The target is sperm-specific class P protein 19.

Target sequence: MSLTADPPACTVPAAGVSSTHKLVNGGAEKIVFKIKSSNNNEYRIAPVFGFVDPSGSKDVVITRTAGAPKEDKLVVHFASAPADATDAQAAFVAVAPAGTVTIPMSATA

Starting minibinder sequence: SVLVRELKNNVYTLELLLKVVPKLVRKFIREARRGNFEEAEKARKYAVENTQDIVDTSAQIVNLQKMIIKEAKRIAARGGEGLEEFLQ

The predicted pose of the binder on its target:
Amino acid sequence: MSLTADPPACTVPAAGVSSTHKLVNGGAEKIVFKIKSSNNNEYRIAPVFGFVDPSGSKDVVITRTAGAPKEDKLVVHFASAPADATDAQAAFVAVAPAGTVTIPMSATA
Amino acid sequence: SVLVRELKNNVYTLELLLKVVPKLVRKFIREARRGNFEEAEKARKYAVENTQDIVDTSAQIVNLQKMIIKEAKRIAARGGEGLEEFLQ
């Protein structure tokens, strides 16, 4: 079971912009994920919970608001989900996390 | 607004975690009493992870409330146009 991010890193102006990243499921099992941010003040993430179908992808939008430049990260925690699951928040809390993928976030002056 | 939607989503997550953690703690104790220490350790690890998520989710709820009230006060100070829309 694998999940990857494309692009694998987020570089945005410190003044703020949105960046879109695909979470790519290279495996045969449905994935449920939760995204944790090291900086919830300057970054908004949508969606925070979701599914990625087998051999599919899910778009995640990272939106930065203005703030001091610093290095941050998103950590995507993921696990196998039942094929019939429909509520990502409920599915995520019901299963043991299987892995993580980290998206570094850099803000440029 | 995005902030209000995030707040509602975090409250829902907290509700889910509060239902799951007691179940995992009970499973941990039950399996330990039976001598099924592999299953007991698995339940313990899940309970710890979900308990840590309760802490993180609670902190995010506090942060989102602070951000929302700050922006709502700013809108109200300017005459209140858009306040109801922001709070949706």
């Amino acid at each position: 079971m694998s999940l990857t991010a494309d692009p694998p890193a987020c570089t945005v102006p410190a003044a703020g912009v949105s960046s879109t990243h695909k979470l790519v499921n290279g495996g045969a099992e449905k994935i449920v994920f939760k995204i944790k941010s090291s900086n919830n003040n300057e970054y908004r993430i949508a969606p925070v919970f979701g599914f990625v179908d087998p051999s599919g992808s899910k778009d995640v939008v990272i939106t930065r608001t203005a703030g001091a430049p610093k290095e941050d990260k998103l950590v995507v925690h993921f696990a196998s989900a039942p094929a019939d699951a429909t509520d990502a928040q409920a599915a995520f809390v019901a299963v043991a996390p299987a892995g993580t993928v980290t998206i570094p976030m850099s803000a440029t002056a | 607004s995005v902030l209000v939607r995030e707040l509602k989503n975090n409250v829902y997550t907290l509700e889910l975690l509060l239902k799951v953690v007691p179940k995992l703690v009970r499973k941990f104790i039950r399996e330990a009493r039976r001598g099924n220490f592999e299953e007991a350790e698995k339940a313990r690890k899940y309970a710890v992870e979900n308990t840590q998520d309760i802490v993180d989710t609670s902190a995010q709820i506090v942060n989102l409330q602070k951000m929302i009230i700050k922006e709502a006060k700013r809108i109200a100070a300017r005459g209140g146009e858009g306040l109801e829309e922001f709070l949706q």

All structures and binding outcomes described here are computed predictions, not measurements.

## Positions 63 and 67

Is Asn63Val/Met67Phe an upgrade over the starting design, the first template?

No, it is a large predicted downgrade. On binder helix 2, Asn63 hydrogen-bonds to target Asn41, while Met67 grazes the same loop. Valine cannot make that side-chain bond, which may contribute, but the variant cannot be placed reliably on the target, so the cause is uncertain.

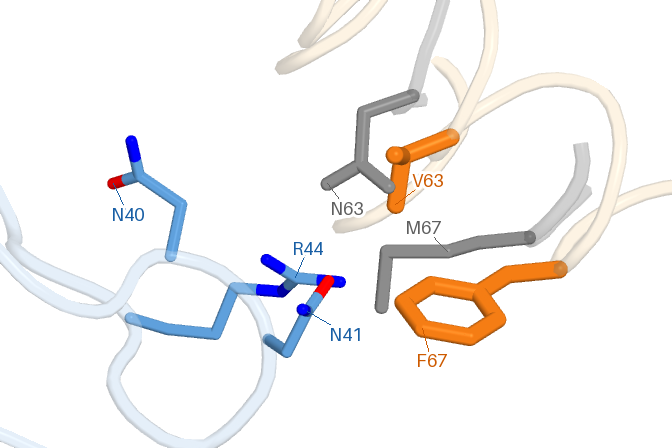
Asn63Val/Met67Phe near target Asn40, Asn41 and Arg44, with old side chains gray, new ones orange and target residues blue. Dashes in these pictures mark polar contacts in a single prediction; the text follows the consensus of the predictions, so the two can differ.

## Positions 12 and 50

Does Tyr12Arg/Asn50Arg improve binding?

Yes, predicted binding improves greatly. Binder Tyr12 hydrogen-bonds to target Asp87; arginine makes this a salt bridge and also hydrogen-bonds to target Gln89. Binder Asn50 hardly reaches target Val93, whereas the longer Arg50 rests against it and hydrogen-bonds to the backbone of target Phe92, Val93 and Val95. Binder Val20 also gains contact with Val93. Either arginine could drive the gain, and both enter the template.

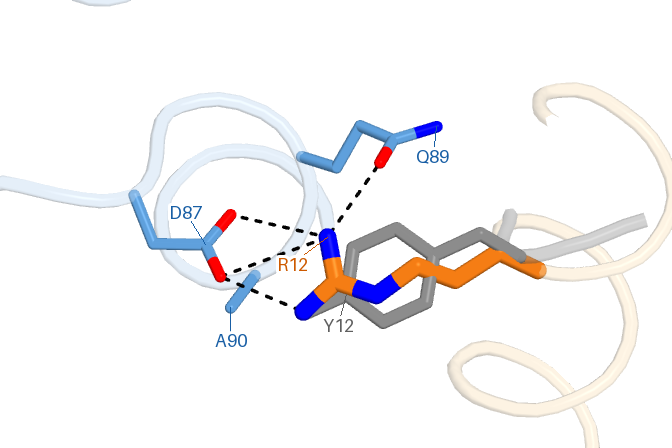
Tyr12Arg beside target Asp87, Gln89 and Ala90.

## Positions 9 and 63

Can I order Asn9Ile/Asn63His without worrying about losing binding?

No, binding is expected to drop. Binder Ile9 keeps a backbone hydrogen bond with target Gln89 and adds contact with target Phe49. Binder His63 preserves the bond to target Asn41 and adds one to the backbone of target Asn40. Binder Met67 loses contact with Asn41, but the contacts otherwise look favorable and do not readily explain the drop.

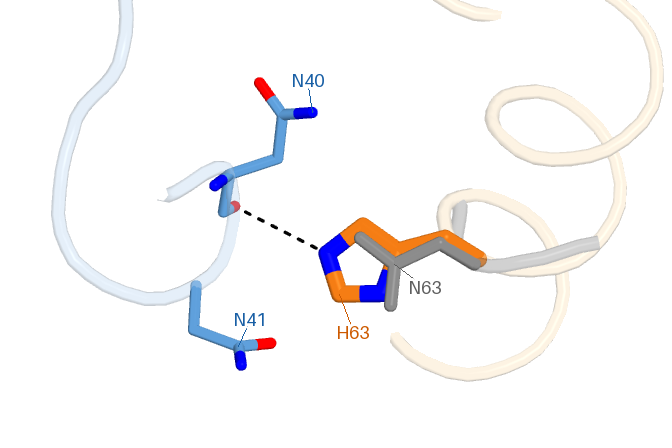
Asn63His beside target Asn40 and Asn41.

## Positions 16, 17 and 46

Does the Leu16Ile/Leu17Lys/Tyr46Leu variant gain or lose affinity?

It is predicted to lose a great deal. In the template, Leu16 lies against target Gln89 and Ala90, Leu17 against target Val93, and Tyr46 along the target stretch from Val93 to Pro97. The variant has no dependable binding arrangement to inspect. A charged lysine facing nonpolar Val93 is a plausible problem, though its effect is not isolated.

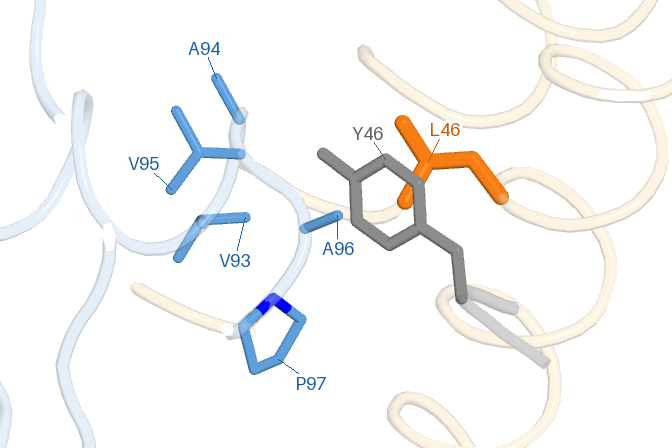
Tyr46Leu beside target Val93 through Pro97.

## Positions 60 and 67

Does Gln60Leu/Met67Gln make this a weaker binder?

No, predicted binding is about the same, and the template stays. Binder Leu60 touches target Asn40 as glutamine does. Binder Gln67 exchanges methionine's packing against target Asn41 and Arg44 for a hydrogen bond to the Asn40 backbone, possibly an even trade.

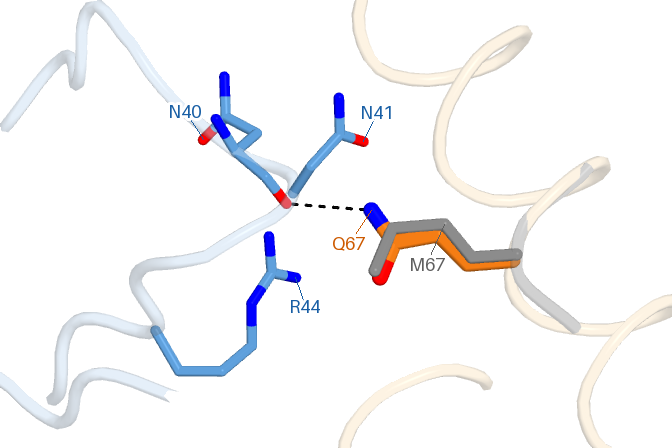
Met67Gln beside target Asn40, Asn41 and Arg44.

## Positions 9, 46 and 48

Is Asn9Ser/Tyr46Leu/Val48Glu an upgrade over the template?

Yes, it is a predicted upgrade, and all three mutations carry forward. Binder Ser9 keeps the backbone hydrogen bond with target Gln89 and adds another bond to that residue. Binder Leu46 gives up tyrosine's hydrogen bonds and its contact with target Pro97, but still covers target Val95 and Ala96. Binder Glu48 makes no lasting contact, and binder Asp56 loses a salt bridge to target Lys36. The serine's bond may help offset these losses, but the credit cannot be divided.

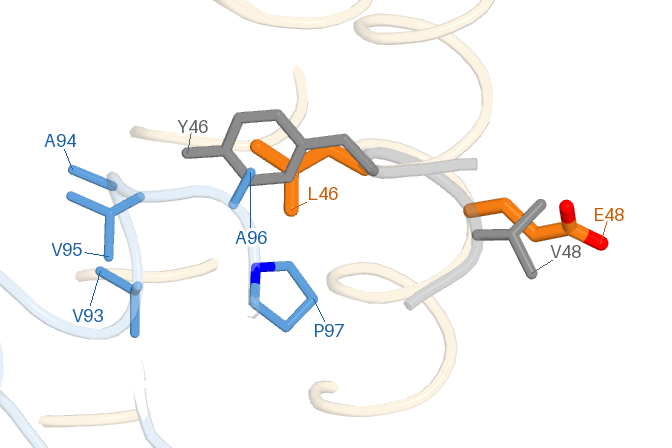
Tyr46Leu/Val48Glu with target Val93 through Pro97.

## Positions 2, 3 and 6

Does Val2Pro/Leu3Phe/Glu6Pro improve binding?

No, it makes modelled binding far worse. Target Arg44 loses its salt bridge with binder Glu6 and its packing against binder Leu3, while position 2 only grazes it either way. Binder Met67 also leaves target Asn41. Proline lacks the backbone amide hydrogen used in helical bonding, so Pro6 may additionally distort helix 1.

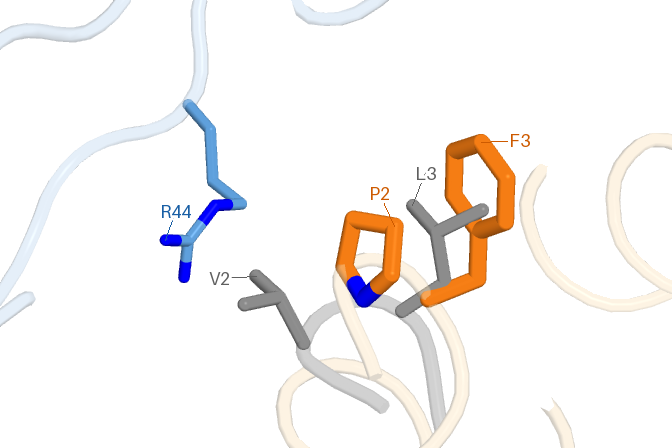
Val2Pro/Leu3Phe near target Arg44.

## Positions 13, 17 and 50

Can I order Thr13Glu/Leu17Glu/Arg50Asp and expect to keep binding?

No, predicted binding falls sharply. Binder Glu13 trades a hydrogen bond to target Gln89 for a salt bridge with target Lys34, and binder Glu17 sets a charge against target Val93. Binder Asp50, short and acidic, cannot replace arginine as a donor to the target backbone. Binder Val20 and Leu46 also lose packing, so damage around Val93 probably outweighs the new bridge.

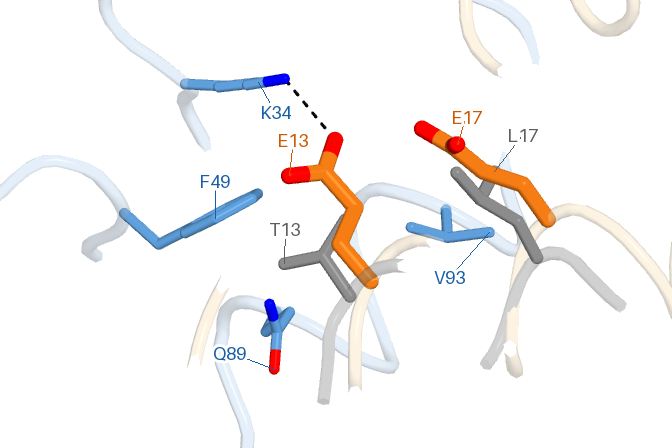
Thr13Glu/Leu17Glu with target Lys34, Phe49, Gln89 and Val93.

## Positions 9 and 67

Does the Ser9Arg/Met67Asn variant gain or lose affinity?

It loses heavily in computed affinity. Binder Arg9 reaches target Val48 and keeps the backbone bond with target Gln89, but lacks serine's additional bond. Binder Asn67 no longer contacts target Asn41. The disturbance seems to spread, as binder Leu3 and Thr13 lose their packing against target Arg44 and Phe49, respectively.

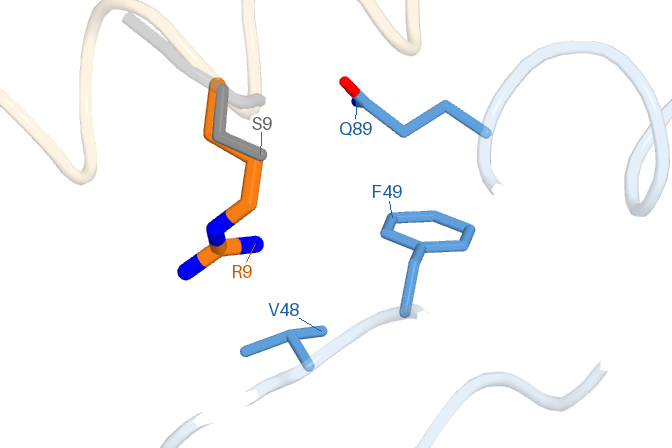
Ser9Arg beside target Val48, Phe49 and Gln89.

## Positions 49 and 56

Does Glu49Ile/Asp56Glu make this a weaker binder?

No, it is predicted to be a stronger one, and it becomes the template. Binder Ile49 keeps the contact with target Pro97, offering a nonpolar surface that should suit the ring. Binder Glu56, a methylene longer than aspartate, reaches target Lys36 to form a salt bridge. Elsewhere, binder Glu6 gains packing against target Arg44, while binder Thr13 loses contact with target Phe49.

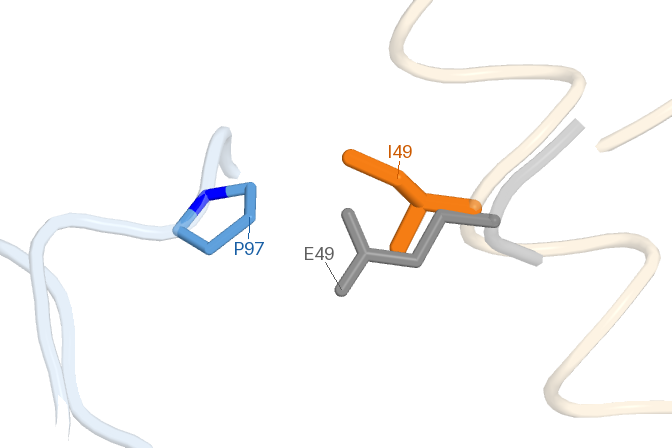
Glu49Ile beside target Pro97.

## Positions 17 and 20

Is Leu17His/Val20Ala an upgrade over the template?

No, it is a steep downgrade in predicted binding. Both template residues press against target Val93. Histidine still touches it but is more polar, and alanine scarcely reaches. Binder Leu16 gains contact with Val93, while binder Glu6 and Leu46 lose some packing. Poorer hydrophobic cover of Val93 is a likely cause.

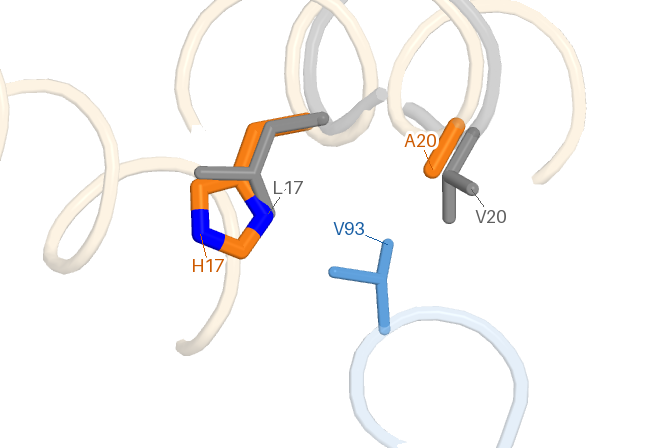
Leu17His/Val20Ala beside target Val93.

## Positions 3 and 56

Does Leu3Glu/Glu56Asp improve binding?

No, predicted binding worsens. Binder Glu3 loses leucine's packing against target Arg44 and forms no salt bridge, despite the opposite charges. Shortening binder residue 56 breaks its bridge to target Lys36. Both changes suggest that a matching charge helps only when it is positioned to reach its partner.

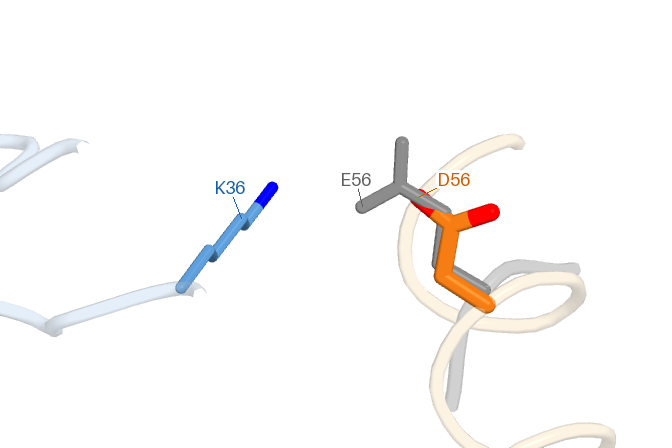
Glu56Asp near target Lys36.

## Positions 16 and 50

Can I order Leu16Ala/Arg50Lys without risking binding?

No, binding is expected to weaken. Binder Ala16 touches target Val93 in place of Gln89 and Ala90. Binder Lys50 keeps the hydrogen bonds to the target backbone but lacks arginine's packing against Val93. Binder Ser9 also loses a bond to Gln89, and binder Leu46 leaves target Val95. Preserving the backbone bonds appears insufficient when the surrounding fit loosens.

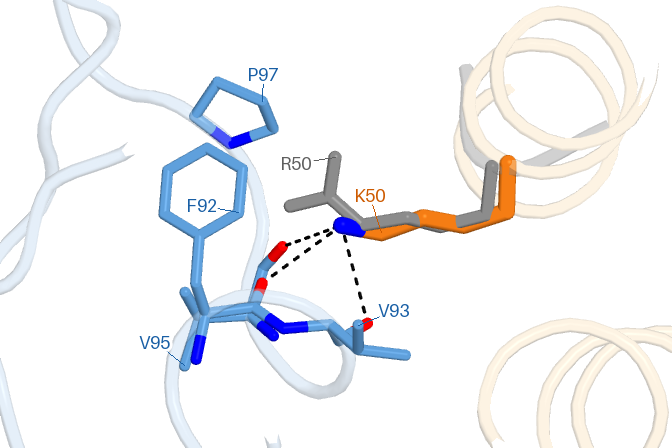
Arg50Lys with target Phe92, Val93, Val95 and Pro97.

## Positions 6 and 50

Does the Glu6Asp/Arg50Leu variant gain or lose affinity?

Its predicted affinity drops greatly. The shorter binder Asp6 loses the salt bridge to target Arg44. Binder Leu50 has no side-chain donors for the target backbone and only brushes target Val93. Either loss could matter, and a new hydrogen bond between binder Gln60 and target Asn40 does not compensate.

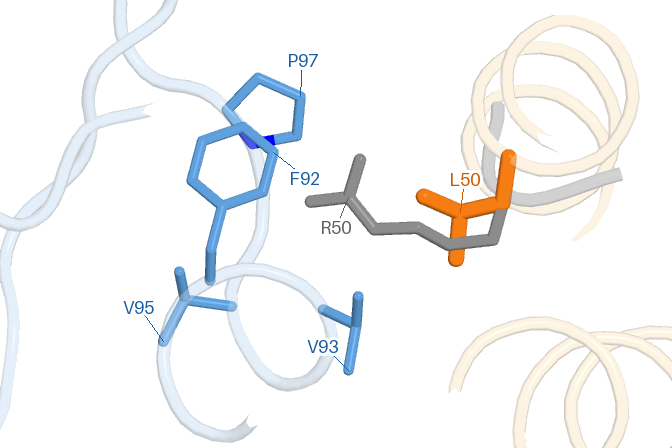
Arg50Leu with target Phe92, Val93, Val95 and Pro97.

## Positions 6 and 13

Does Glu6Trp/Thr13Asn make this a weaker binder?

Yes, it is modelled as weaker. Binder Trp6 lies against target Asn40 and Arg44 but cannot form a salt bridge. Binder Asn13 touches target Phe49 instead of bonding to target Gln89. Binder Ser9 and Asn63 lose hydrogen bonds too, so the added packing seems a poor exchange for polar interactions.

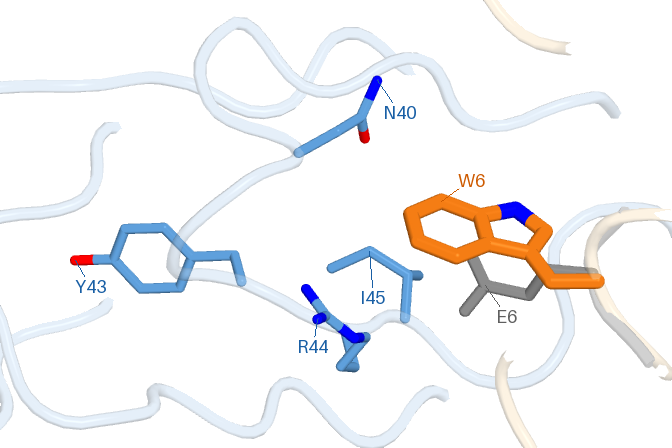
Glu6Trp with target Asn40, Tyr43, Arg44 and Ile45.

## Positions 49 and 50

Is Ile49Trp/Arg50His an upgrade over the template?

No, it is a predicted downgrade. Binder Trp49 touches target His77 as well as Pro97, and binder Asp53 gains a salt bridge to target Lys34. However, binder His50 bonds only to the backbone of target Val93, losing Phe92 and Val95. Histidine's shorter reach may cost more than the new contacts return.

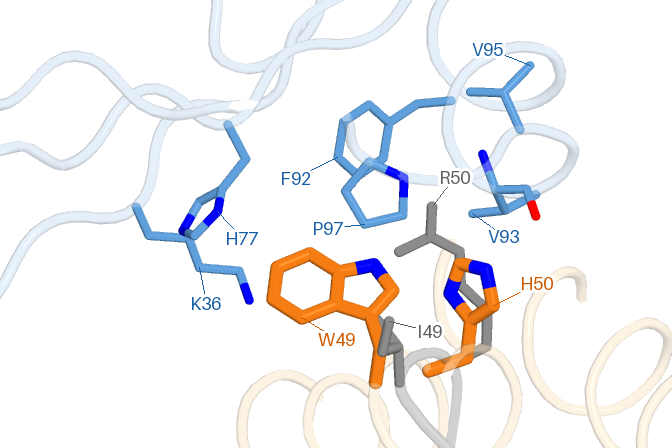
Ile49Trp/Arg50His with target Lys36, His77, Phe92, Val93, Val95 and Pro97.

## Positions 20 and 67

Does Val20Phe/Met67Glu improve binding?

No, computed binding gets worse. Binder Phe20 keeps contact with target Val93 and extends to Ala94, but binder Glu67 hardly meets target Asn41. Binder Asn63 loses its bond to Asn41, and binder Glu6 its packing against target Arg44. A looser hold on this region may explain the decline, though the larger phenylalanine could also contribute.

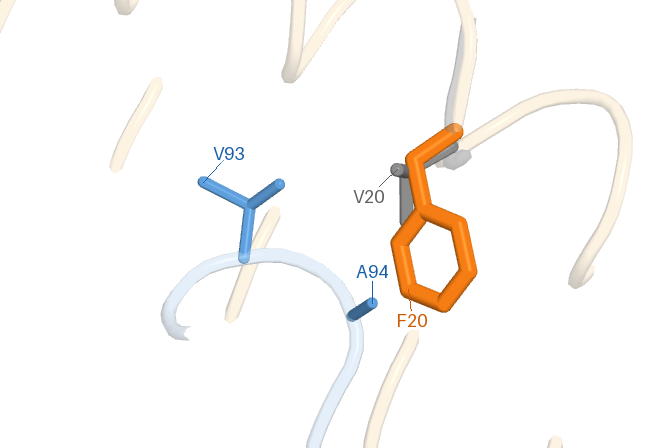
Val20Phe beside target Val93 and Ala94.

## Positions 46 and 53

Can I order Leu46Val/Asp53Gln without worrying about losing binding?

No, a large drop is predicted. Binder Val46 touches target Pro97 instead of Val95 and Ala96, and the neutral binder Gln53 loses the salt bridge to target Lys36. Both changes may hurt, and valine is also generally less favorable in a helix than leucine.

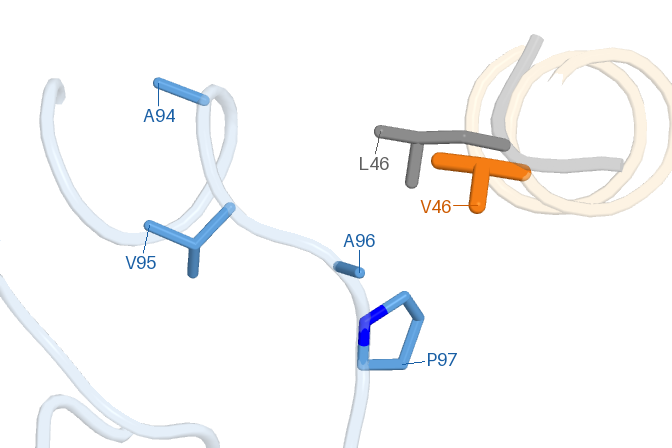
Leu46Val beside target Ala94 through Pro97.

## Which design comes out best?

The best is the template carrying Asn9Ser/Tyr12Arg/Tyr46Leu/Val48Glu/Glu49Ile/Asn50Arg/Asp56Glu. It is predicted to bind far better than the starting design, with a confidently modelled interface.

Final sequence: SVLVRELKSNVRTLELLLKVVPKLVRKFIREARRGNFEEAEKARKLAEIRTQDIVETSAQIVNLQKMIIKEAKRIAARGGEGLEEFLQ

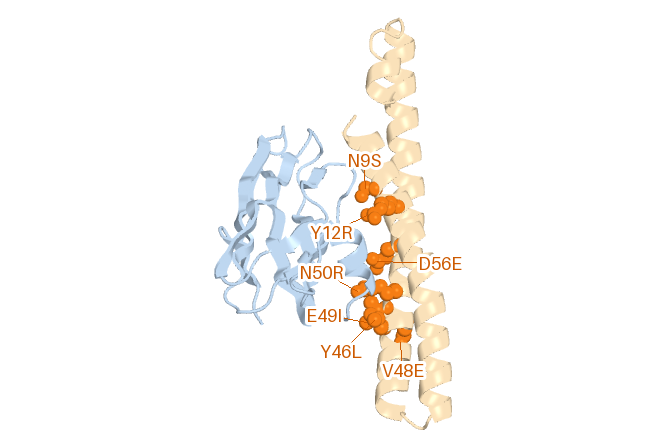
The final complex, with the target pale blue, the binder pale orange and side chains that differ from the start as orange spheres.

## What does this target want from a binder?

Every variant combines mutations, so preferences at single positions are inferences. Along target Phe92 to Pro97, the predictions favor hydrophobic cover from binder Leu17, Val20, Leu46 and Ile49, together with Arg50, which both packs and donates hydrogen bonds to the target backbone. Every variant replacing that arginine fares worse.

Around target Asp87 and Gln89, they favor a positive Arg12, small hydroxyl-bearing Ser9 and Thr13, and nonpolar Leu16 on the binder. The target's basic residues call for acids that can reach them: binder Glu6, supported by the packing of Leu3, for Arg44, and binder Asp53 and Glu56 for Lys36. At target Asn40 and Asn41, binder Asn63 supplies a hydrogen bond, while binder positions 60 and 67 tolerate some change.

The predictions argue against charges or undersized side chains in the hydrophobic cover of target Val93, prolines early in binder helix 1, and shortening or neutralizing the bridging acids. They also disfavor bulk that gains contact at the expense of existing hydrogen bonds and salt bridges.